The target is the phosphocarrier protein HPr from Mucoraceae.

Target sequence: MISQEVAICTPKGFKVRPVTKYIKTCRSMKSEITLSCKGKSCDSKSPSGLMSLALENGDIVTLSVNGTDAEKNFPILLDLLQKVGQ

Starting minibinder sequence: VASDEDEYDIEESIIIILIKKYERDGPIEKDEDELIEALEILNMLIRKQPGKRRLYRRMRRRARRLLRQVYAAQ

In silico complex, binder last:
Amino acid sequence: MISQEVAICTPKGFKVRPVTKYIKTCRSMKSEITLSCKGKSCDSKSPSGLMSLALENGDIVTLSVNGTDAEKNFPILLDLLQKVGQ
Amino acid sequence: VASDEDEYDIEESIIIILIKKYERDGPIEKDEDELIEALEILNMLIRKQPGKRRLYRRMRRRARRLLRQVYAAQ
């Protein structure tokens, strides 16, 4: 399991299109993927979970990736979260 | 086996959550772009998923009402 804090970069907000892209990317991976923010955590493959976090530009989240492909997938997801709104 | 209708479950789920949130809280001026984007996605869903057209047309009607609330508040 790889876990790291990351600041979300989504200047236009973490809205329908960026959230959809993130979830679709996560669902294409076999890894278990968790985002945690403000004392809440959710499965990144869950639309309702992610929307409940109410993520905004600049929020510090903890990205956790678990699975045999975690080392491959972690940098992909890190880059995505840092650029999702751009 | 997941059904073919699940192909757009993410888009459907996010838009339902968005609509319910704005119906509860009331949309504001900055929410205009997101509601317009949701309407664009709903129009695509209506074309791509004829078996769910009734549901997506209802969602579209709700989203249009929310967008009118944004314009009425200006």

Every structure and binding outcome described here was predicted by computation rather than measured.

Let's talk about the first candidate, a binder with methionine in place of Ser13 and arginine in place of Glu37. The pair hurt predicted binding badly. Met13 kept the serine's contact with target Pro47 and added the neighbouring Ser48. Glu37 had formed a salt bridge with target Arg17, whereas Arg37 put a second positive charge beside it. Repulsion was a plausible cause, although neither replacement was tested alone.

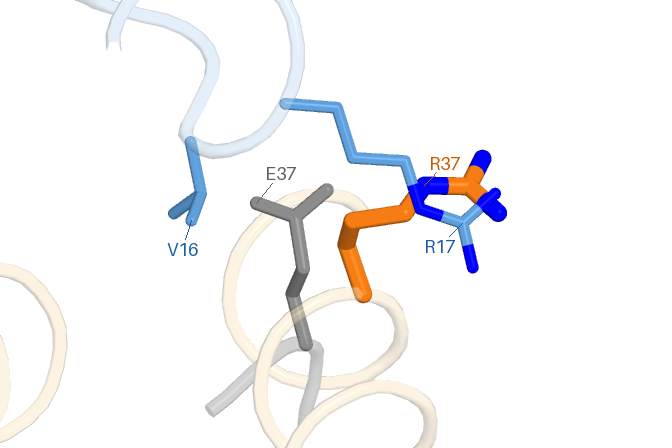
Arginine in place of binder Glu37, with the old side chain in gray, the new one in orange, and target Val16 and Arg17 in blue. Dashes in these pictures mark polar contacts in a single prediction; some don't hold up in repeat predictions, and the text doesn't count them.

As far as predicted binding went, putting serine in place of Ile10, alanine in place of Ile14, tyrosine in place of Glu37 and valine in place of Ile41 was highly detrimental. In the parent, Ile10 lay against target Thr20, Ile23, Lys24 and Arg27, Ile14 against target Val16, Val19, Thr20 and Met51, and Ile41 against target Val16 and Arg17. The candidate could not be placed reliably on the target. Shrinking three hydrophobic side chains while removing a salt bridge probably left too little to hold it.

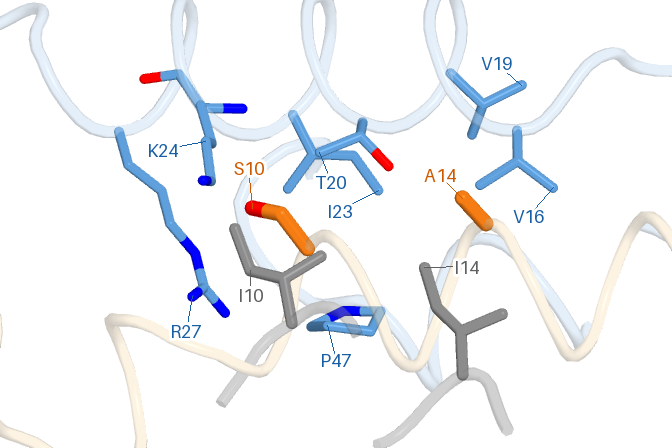
Serine and alanine in place of binder Ile10 and Ile14, with target residues including Val16, Thr20, Ile23 and Lys24.

When glutamine alone was introduced in place of the binder's Ile10, predicted binding declined steeply. Again no trustworthy bound arrangement emerged. The isoleucine's site, lined by target Thr20, Ile23, Lys24 and Arg27, apparently needed a nonpolar occupant; even lysine and arginine offer hydrocarbon stems to pack against. The starting design remained the parent.

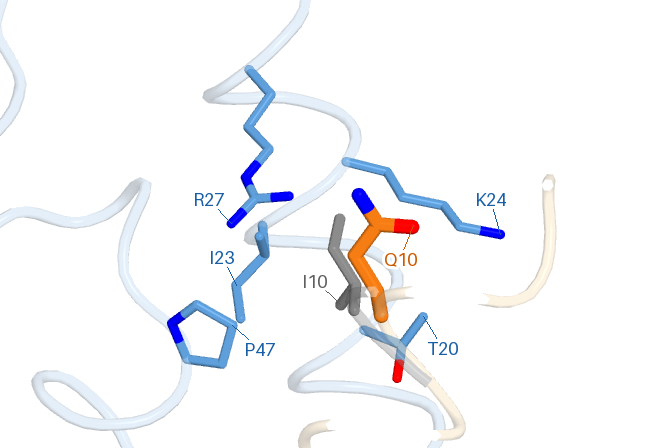
Glutamine in place of binder Ile10, with target Thr20, Ile23, Lys24, Arg27 and Pro47.

Consider glutamine in place of the binder's Glu11. It helped predicted binding, and this candidate became the parent. Gln11 still rested on target Thr20 but gave up the salt bridge to target Lys24, which binder Glu7 took over. Binder Leu18 also reached target Met51, and binder Glu37 hydrogen-bonded to the backbone of target Val16, while binder Glu34 lost its packing against target Lys15 and Val16. The benefit may have come from this wider resettling.

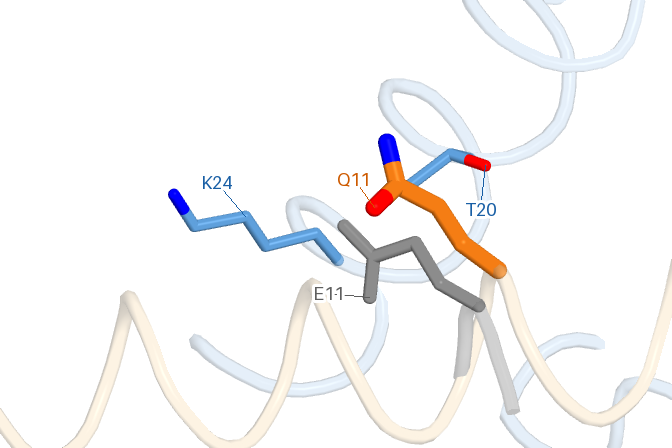
Glutamine in place of binder Glu11, with target Thr20 and Lys24.

For modelled binding, alanine in place of the binder's Asp6 was neutral, and it was not kept. In this parent Asp6 formed a salt bridge with target Arg27, while alanine made no lasting contact. That bridge seemed to be worth little, as is common for charge pairs exposed to water.

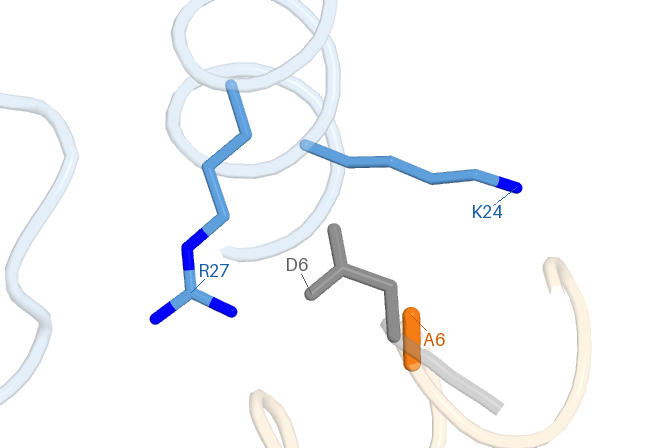
Alanine in place of binder Asp6, with target Lys24 and Arg27.

With asparagine in place of the parent's Glu34, predicted binding improved, and the replacement was carried forward. Both residues hydrogen-bonded to the backbone of target Phe14, and the only new contact lay far away, between binder Ala2 and target Lys24. A short, neutral amide may have suited this target loop better, but the contacts did not establish why.

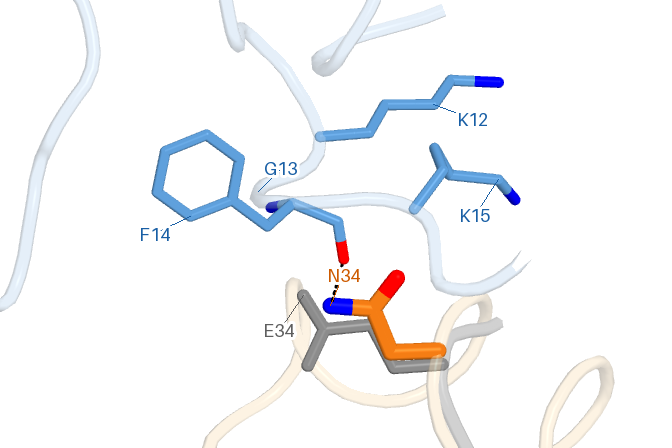
Asparagine in place of binder Glu34, with the target loop from Lys12 to Lys15.

Let's turn to glutamate in place of the binder's Ile17. It left predicted binding essentially unchanged, so the parent stood. Glutamate lay against target Ser48 and Met51 just as isoleucine had. Perhaps its methylene groups supplied the packing while its charge stayed in water.

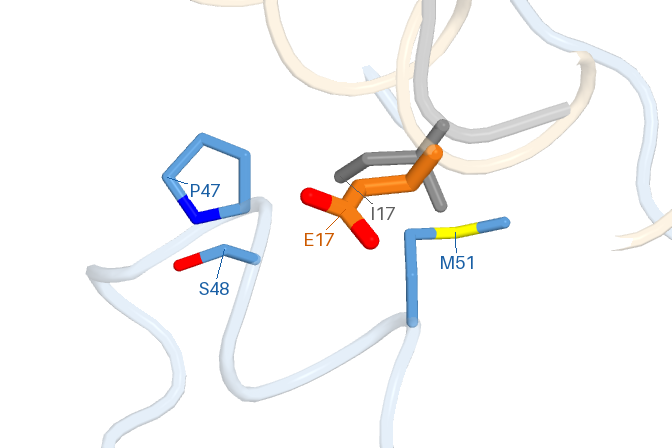
Glutamate in place of binder Ile17, with target Pro47, Ser48 and Met51.

As far as computed binding went, glutamate in place of the binder's Asn43 was neutral and was not retained. Neither side chain, on the binder's second helix, touched the target consistently, so the added charge presumably had no partner.

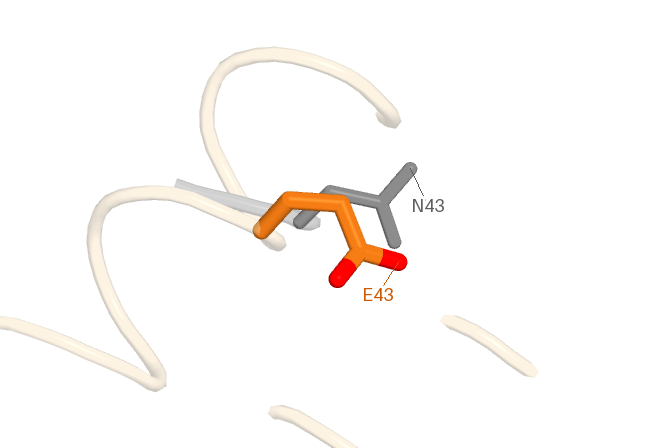
Glutamate in place of binder Asn43, with no target residue near enough to show.

When tryptophan was introduced in place of the parent's Ser13, predicted binding declined. Serine had touched target Pro47, and tryptophan touched both Pro47 and Ser48. The extra contact brought no benefit, possibly because a large side chain crowded a spot where the two proteins approached closely. Serine stayed.

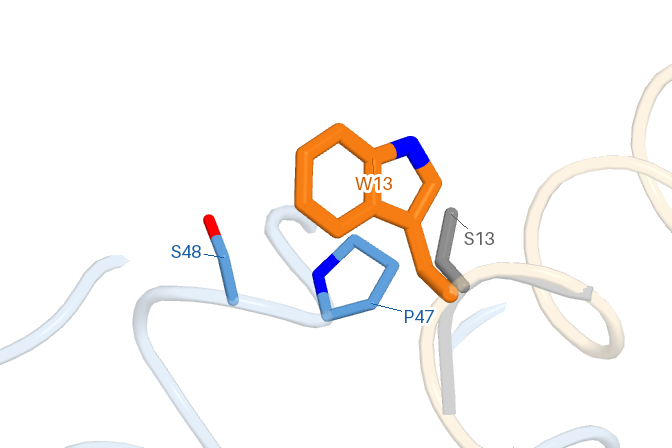
Tryptophan in place of binder Ser13, with target Pro47 and Ser48.

Take glutamate in place of the binder's Asp6. It made no real difference to predicted binding, and the parent was unchanged. The longer acid kept the salt bridge to target Arg27 and also lay along that side chain, while binder Glu7 lost its packing against target Lys24. Like the alanine result, this suggested a tolerant position.

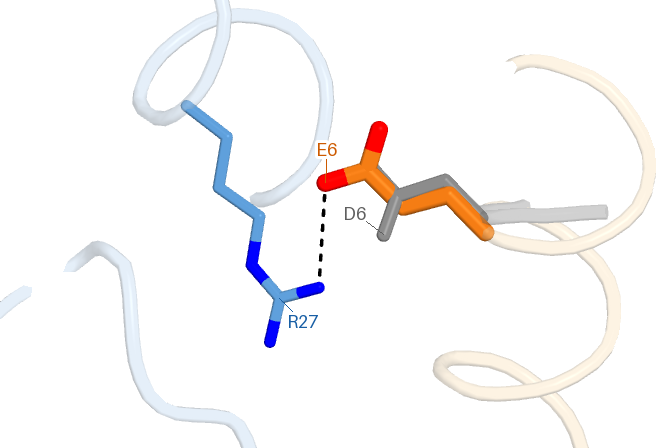
Glutamate in place of binder Asp6, with target Arg27.

In terms of predicted binding, phenylalanine in place of the binder's Ile10 was severely detrimental. The ring met the same target residues as the isoleucine: Thr20, Ile23, Lys24, Arg27 and Pro47. The contacts alone therefore did not explain the loss. Read alongside the glutamine result, it suggested that this site required the right shape as well as hydrophobicity, and that a flat ring fitted poorly.

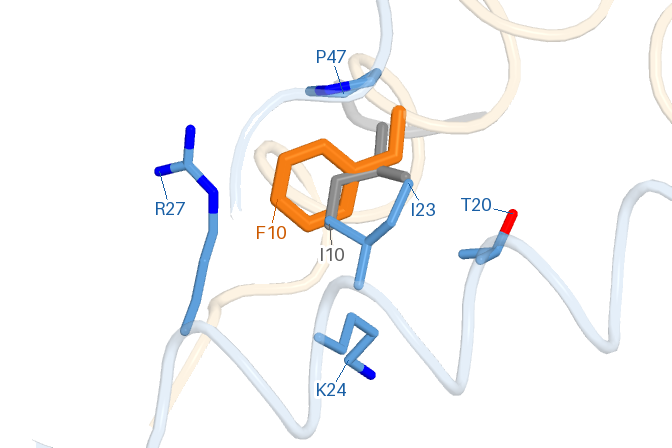
Phenylalanine in place of binder Ile10, with target Thr20, Ile23, Lys24, Arg27 and Pro47.

When the parent received tryptophan in place of Ile14 and lysine in place of Leu18, predicted binding fell sharply. Ile14 had sat against target Val16, Val19 and Met51; tryptophan reached these and also target Phe14, Ile23, Pro47 and Leu50. Lys18 kept the leucine's contact with target Met51. Meanwhile, binder Ile10 lost target Pro47, binder Glu37 stopped packing against target Arg17, and binder Asn34 moved its hydrogen bond from the backbone of target Phe14 to that of Lys12. The bulky indole may have displaced its neighbours, though its effect was not isolated.

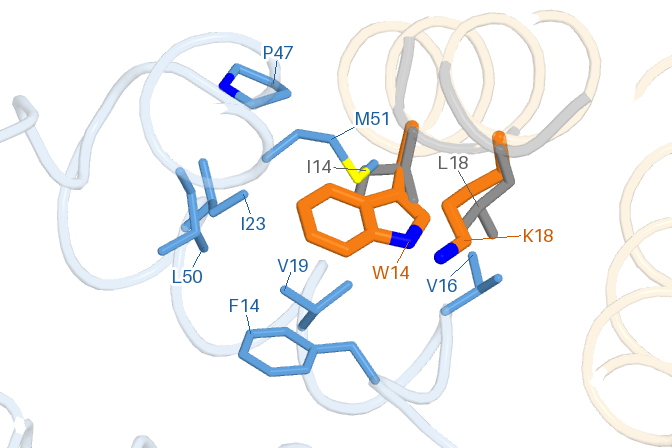
Tryptophan and lysine in place of binder Ile14 and Leu18, with target residues including Phe14, Val16, Leu50 and Met51.

Let's look at tyrosine in place of the binder's Glu7. It hurt predicted binding and was dropped. Glutamate had both packed against target Lys24 and paired with its charge, whereas tyrosine lay across target Thr20 and Lys24 with no salt bridge. The missing bridge need not have been the cause, since an aromatic ring may simply have sat awkwardly on this polar stretch of helix.

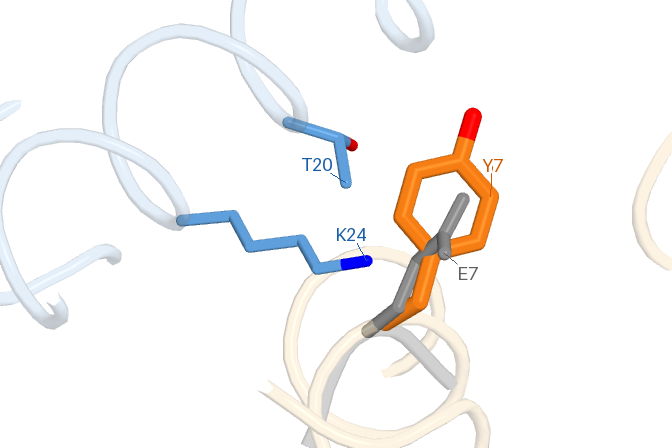
Tyrosine in place of binder Glu7, with target Thr20 and Lys24.

As far as predicted binding went, combining glutamine in place of Glu5, glutamate in place of Asp6, leucine in place of Ile14 and lysine in place of Leu18 was beneficial, and this binder became the parent. Leu14 kept target Val16, Val19 and Met51 and extended to Ile23 and Pro47. Lys18 held on to target Met51, added target Val16, and hydrogen-bonded to the backbone of target Phe14. Binder Ser3 and Asn34 gained hydrogen bonds to target Lys24 and the backbone of target Lys12, respectively, although some packing elsewhere was lost.

Binder position 5 stayed clear of the target, and Glu6, still paired with target Arg27, had been neutral alone. Leu14 and Lys18 were thus the likelier contributors, though neither could be credited separately. Since Lys18 had also accompanied Trp14, that earlier loss now pointed more toward the tryptophan.

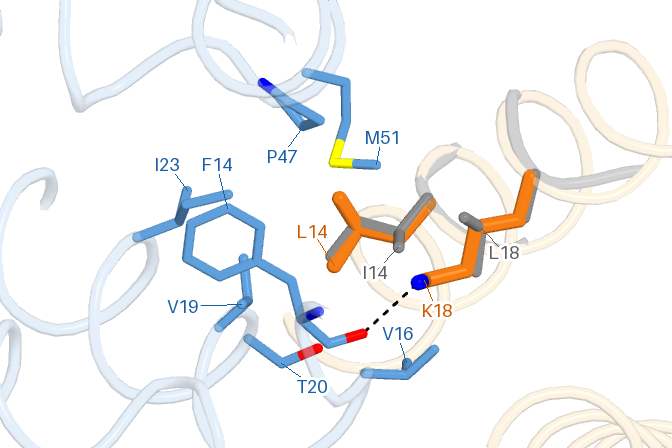
Leucine and lysine in place of binder Ile14 and Leu18, with target residues including Phe14, Val16, Ile23, Pro47 and Met51.

When lysine was introduced in place of the new parent's Glu7, predicted binding held steady, and the replacement was not adopted. The salt bridge with target Lys24 gave way to simple packing against it. That even a charge reversal was tolerated suggested that tyrosine's trouble had been its ring more than the lost bridge.

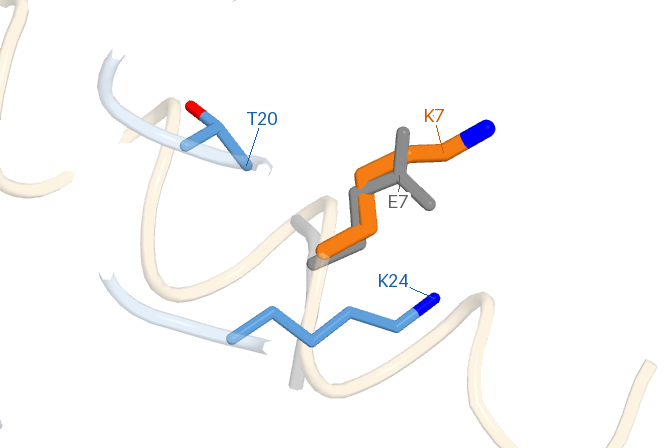
Lysine in place of binder Glu7, with target Thr20 and Lys24.

Now consider methionine in place of the binder's Glu6. It did not appreciably change predicted binding, so glutamate stayed. Methionine traded the salt bridge with target Arg27 for packing along both Lys24 and Arg27. Small, acidic and hydrophobic side chains had all performed about equally here.

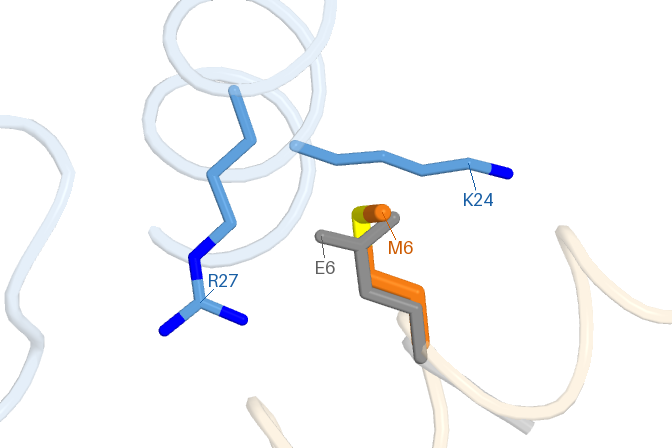
Methionine in place of binder Glu6, with target Lys24 and Arg27.

For modelled binding, giving the parent isoleucine in place of Lys30, tyrosine in place of Asn34, alanine in place of Glu40 and methionine in place of Ile41 was strongly detrimental. Tyr34 leaned on target Val16 and lacked the asparagine's hydrogen bond to the backbone of target Lys12. Ile30 lost a glancing contact with that lysine, position 40 had no stable contact either way, and Met41 kept the isoleucine's target partners, Val16 and Arg17. Binder Leu14 and Ile15 both lost target Val16, and binder Lys18 lost its hydrogen bond. The tyrosine may have intruded on their packing, but the four effects could not be separated.

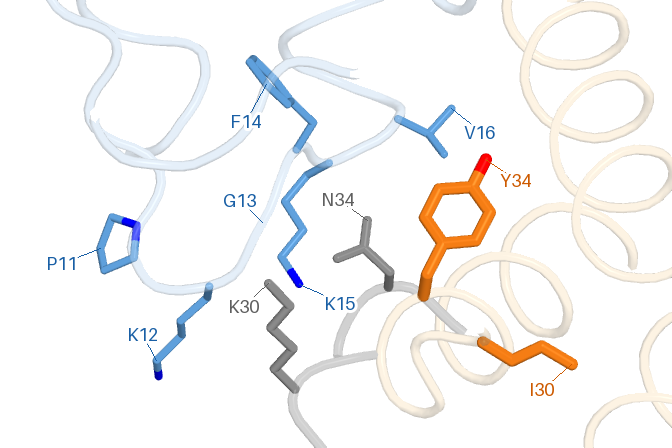
Tyrosine and isoleucine in place of binder Asn34 and Lys30, with target residues Pro11 to Val16.

When serine in place of Val1 and lysine in place of Met44 were introduced into the parent, predicted binding improved, and both were kept. Neither position made lasting contact with the target before or after, so the contacts offered no explanation. Polar residues may have suited these sites on the binder itself better than hydrophobic ones.

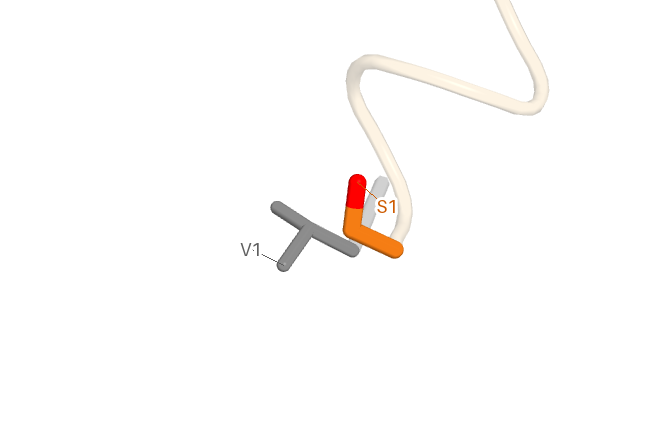
Serine in place of binder Val1, with no target residue near enough to show.

That candidate was the best overall, with a confidently modelled interface and far better predicted binding than the starting design. It carried Ser1, Gln5, Glu6, Gln11, Leu14, Lys18, Asn34 and Lys44.

Final minibinder sequence: SASDQEEYDIQESLIIIKIKKYERDGPIEKDEDNLIEALEILNKLIRKQPGKRRLYRRMRRRARRLLRQVYAAQ

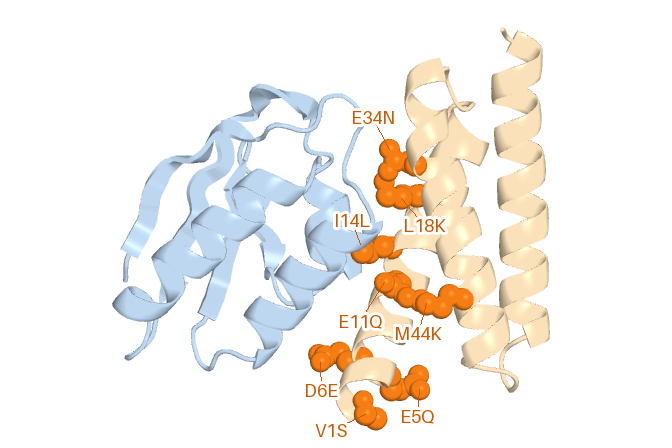
The whole final complex, with the target in pale blue, the binder in pale orange, and side chains that differ from the start as orange spheres.

The predictions favored a binder with branched aliphatic side chains at the centre of its interface: Ile10 against target Thr20, Ile23, Lys24 and Arg27, and Leu14 against target Val16, Val19, Pro47 and Met51. Around them, the best design had a small Ser13 beside target Pro47, a neutral Gln11 over target Thr20, and Ile41 on target Val16 and Arg17. Its Lys18 and Asn34 hydrogen-bonded to the backbone of the target loop, while its acidic Glu37 and Glu40 paired with target Arg17. Binder positions 6, 17 and 43 tolerated what was tried, and position 7 accepted either charge.

The predictions disfavored a polar or aromatic residue at binder position 10 and bulky rings at positions 7 and 13. On the weaker evidence of combined replacements, they also argued against tryptophan at 14, tyrosine at 34, and a positive charge at 37 facing target Arg17. Side chains that fitted the surface appeared to matter more than side chains that merely touched more of it.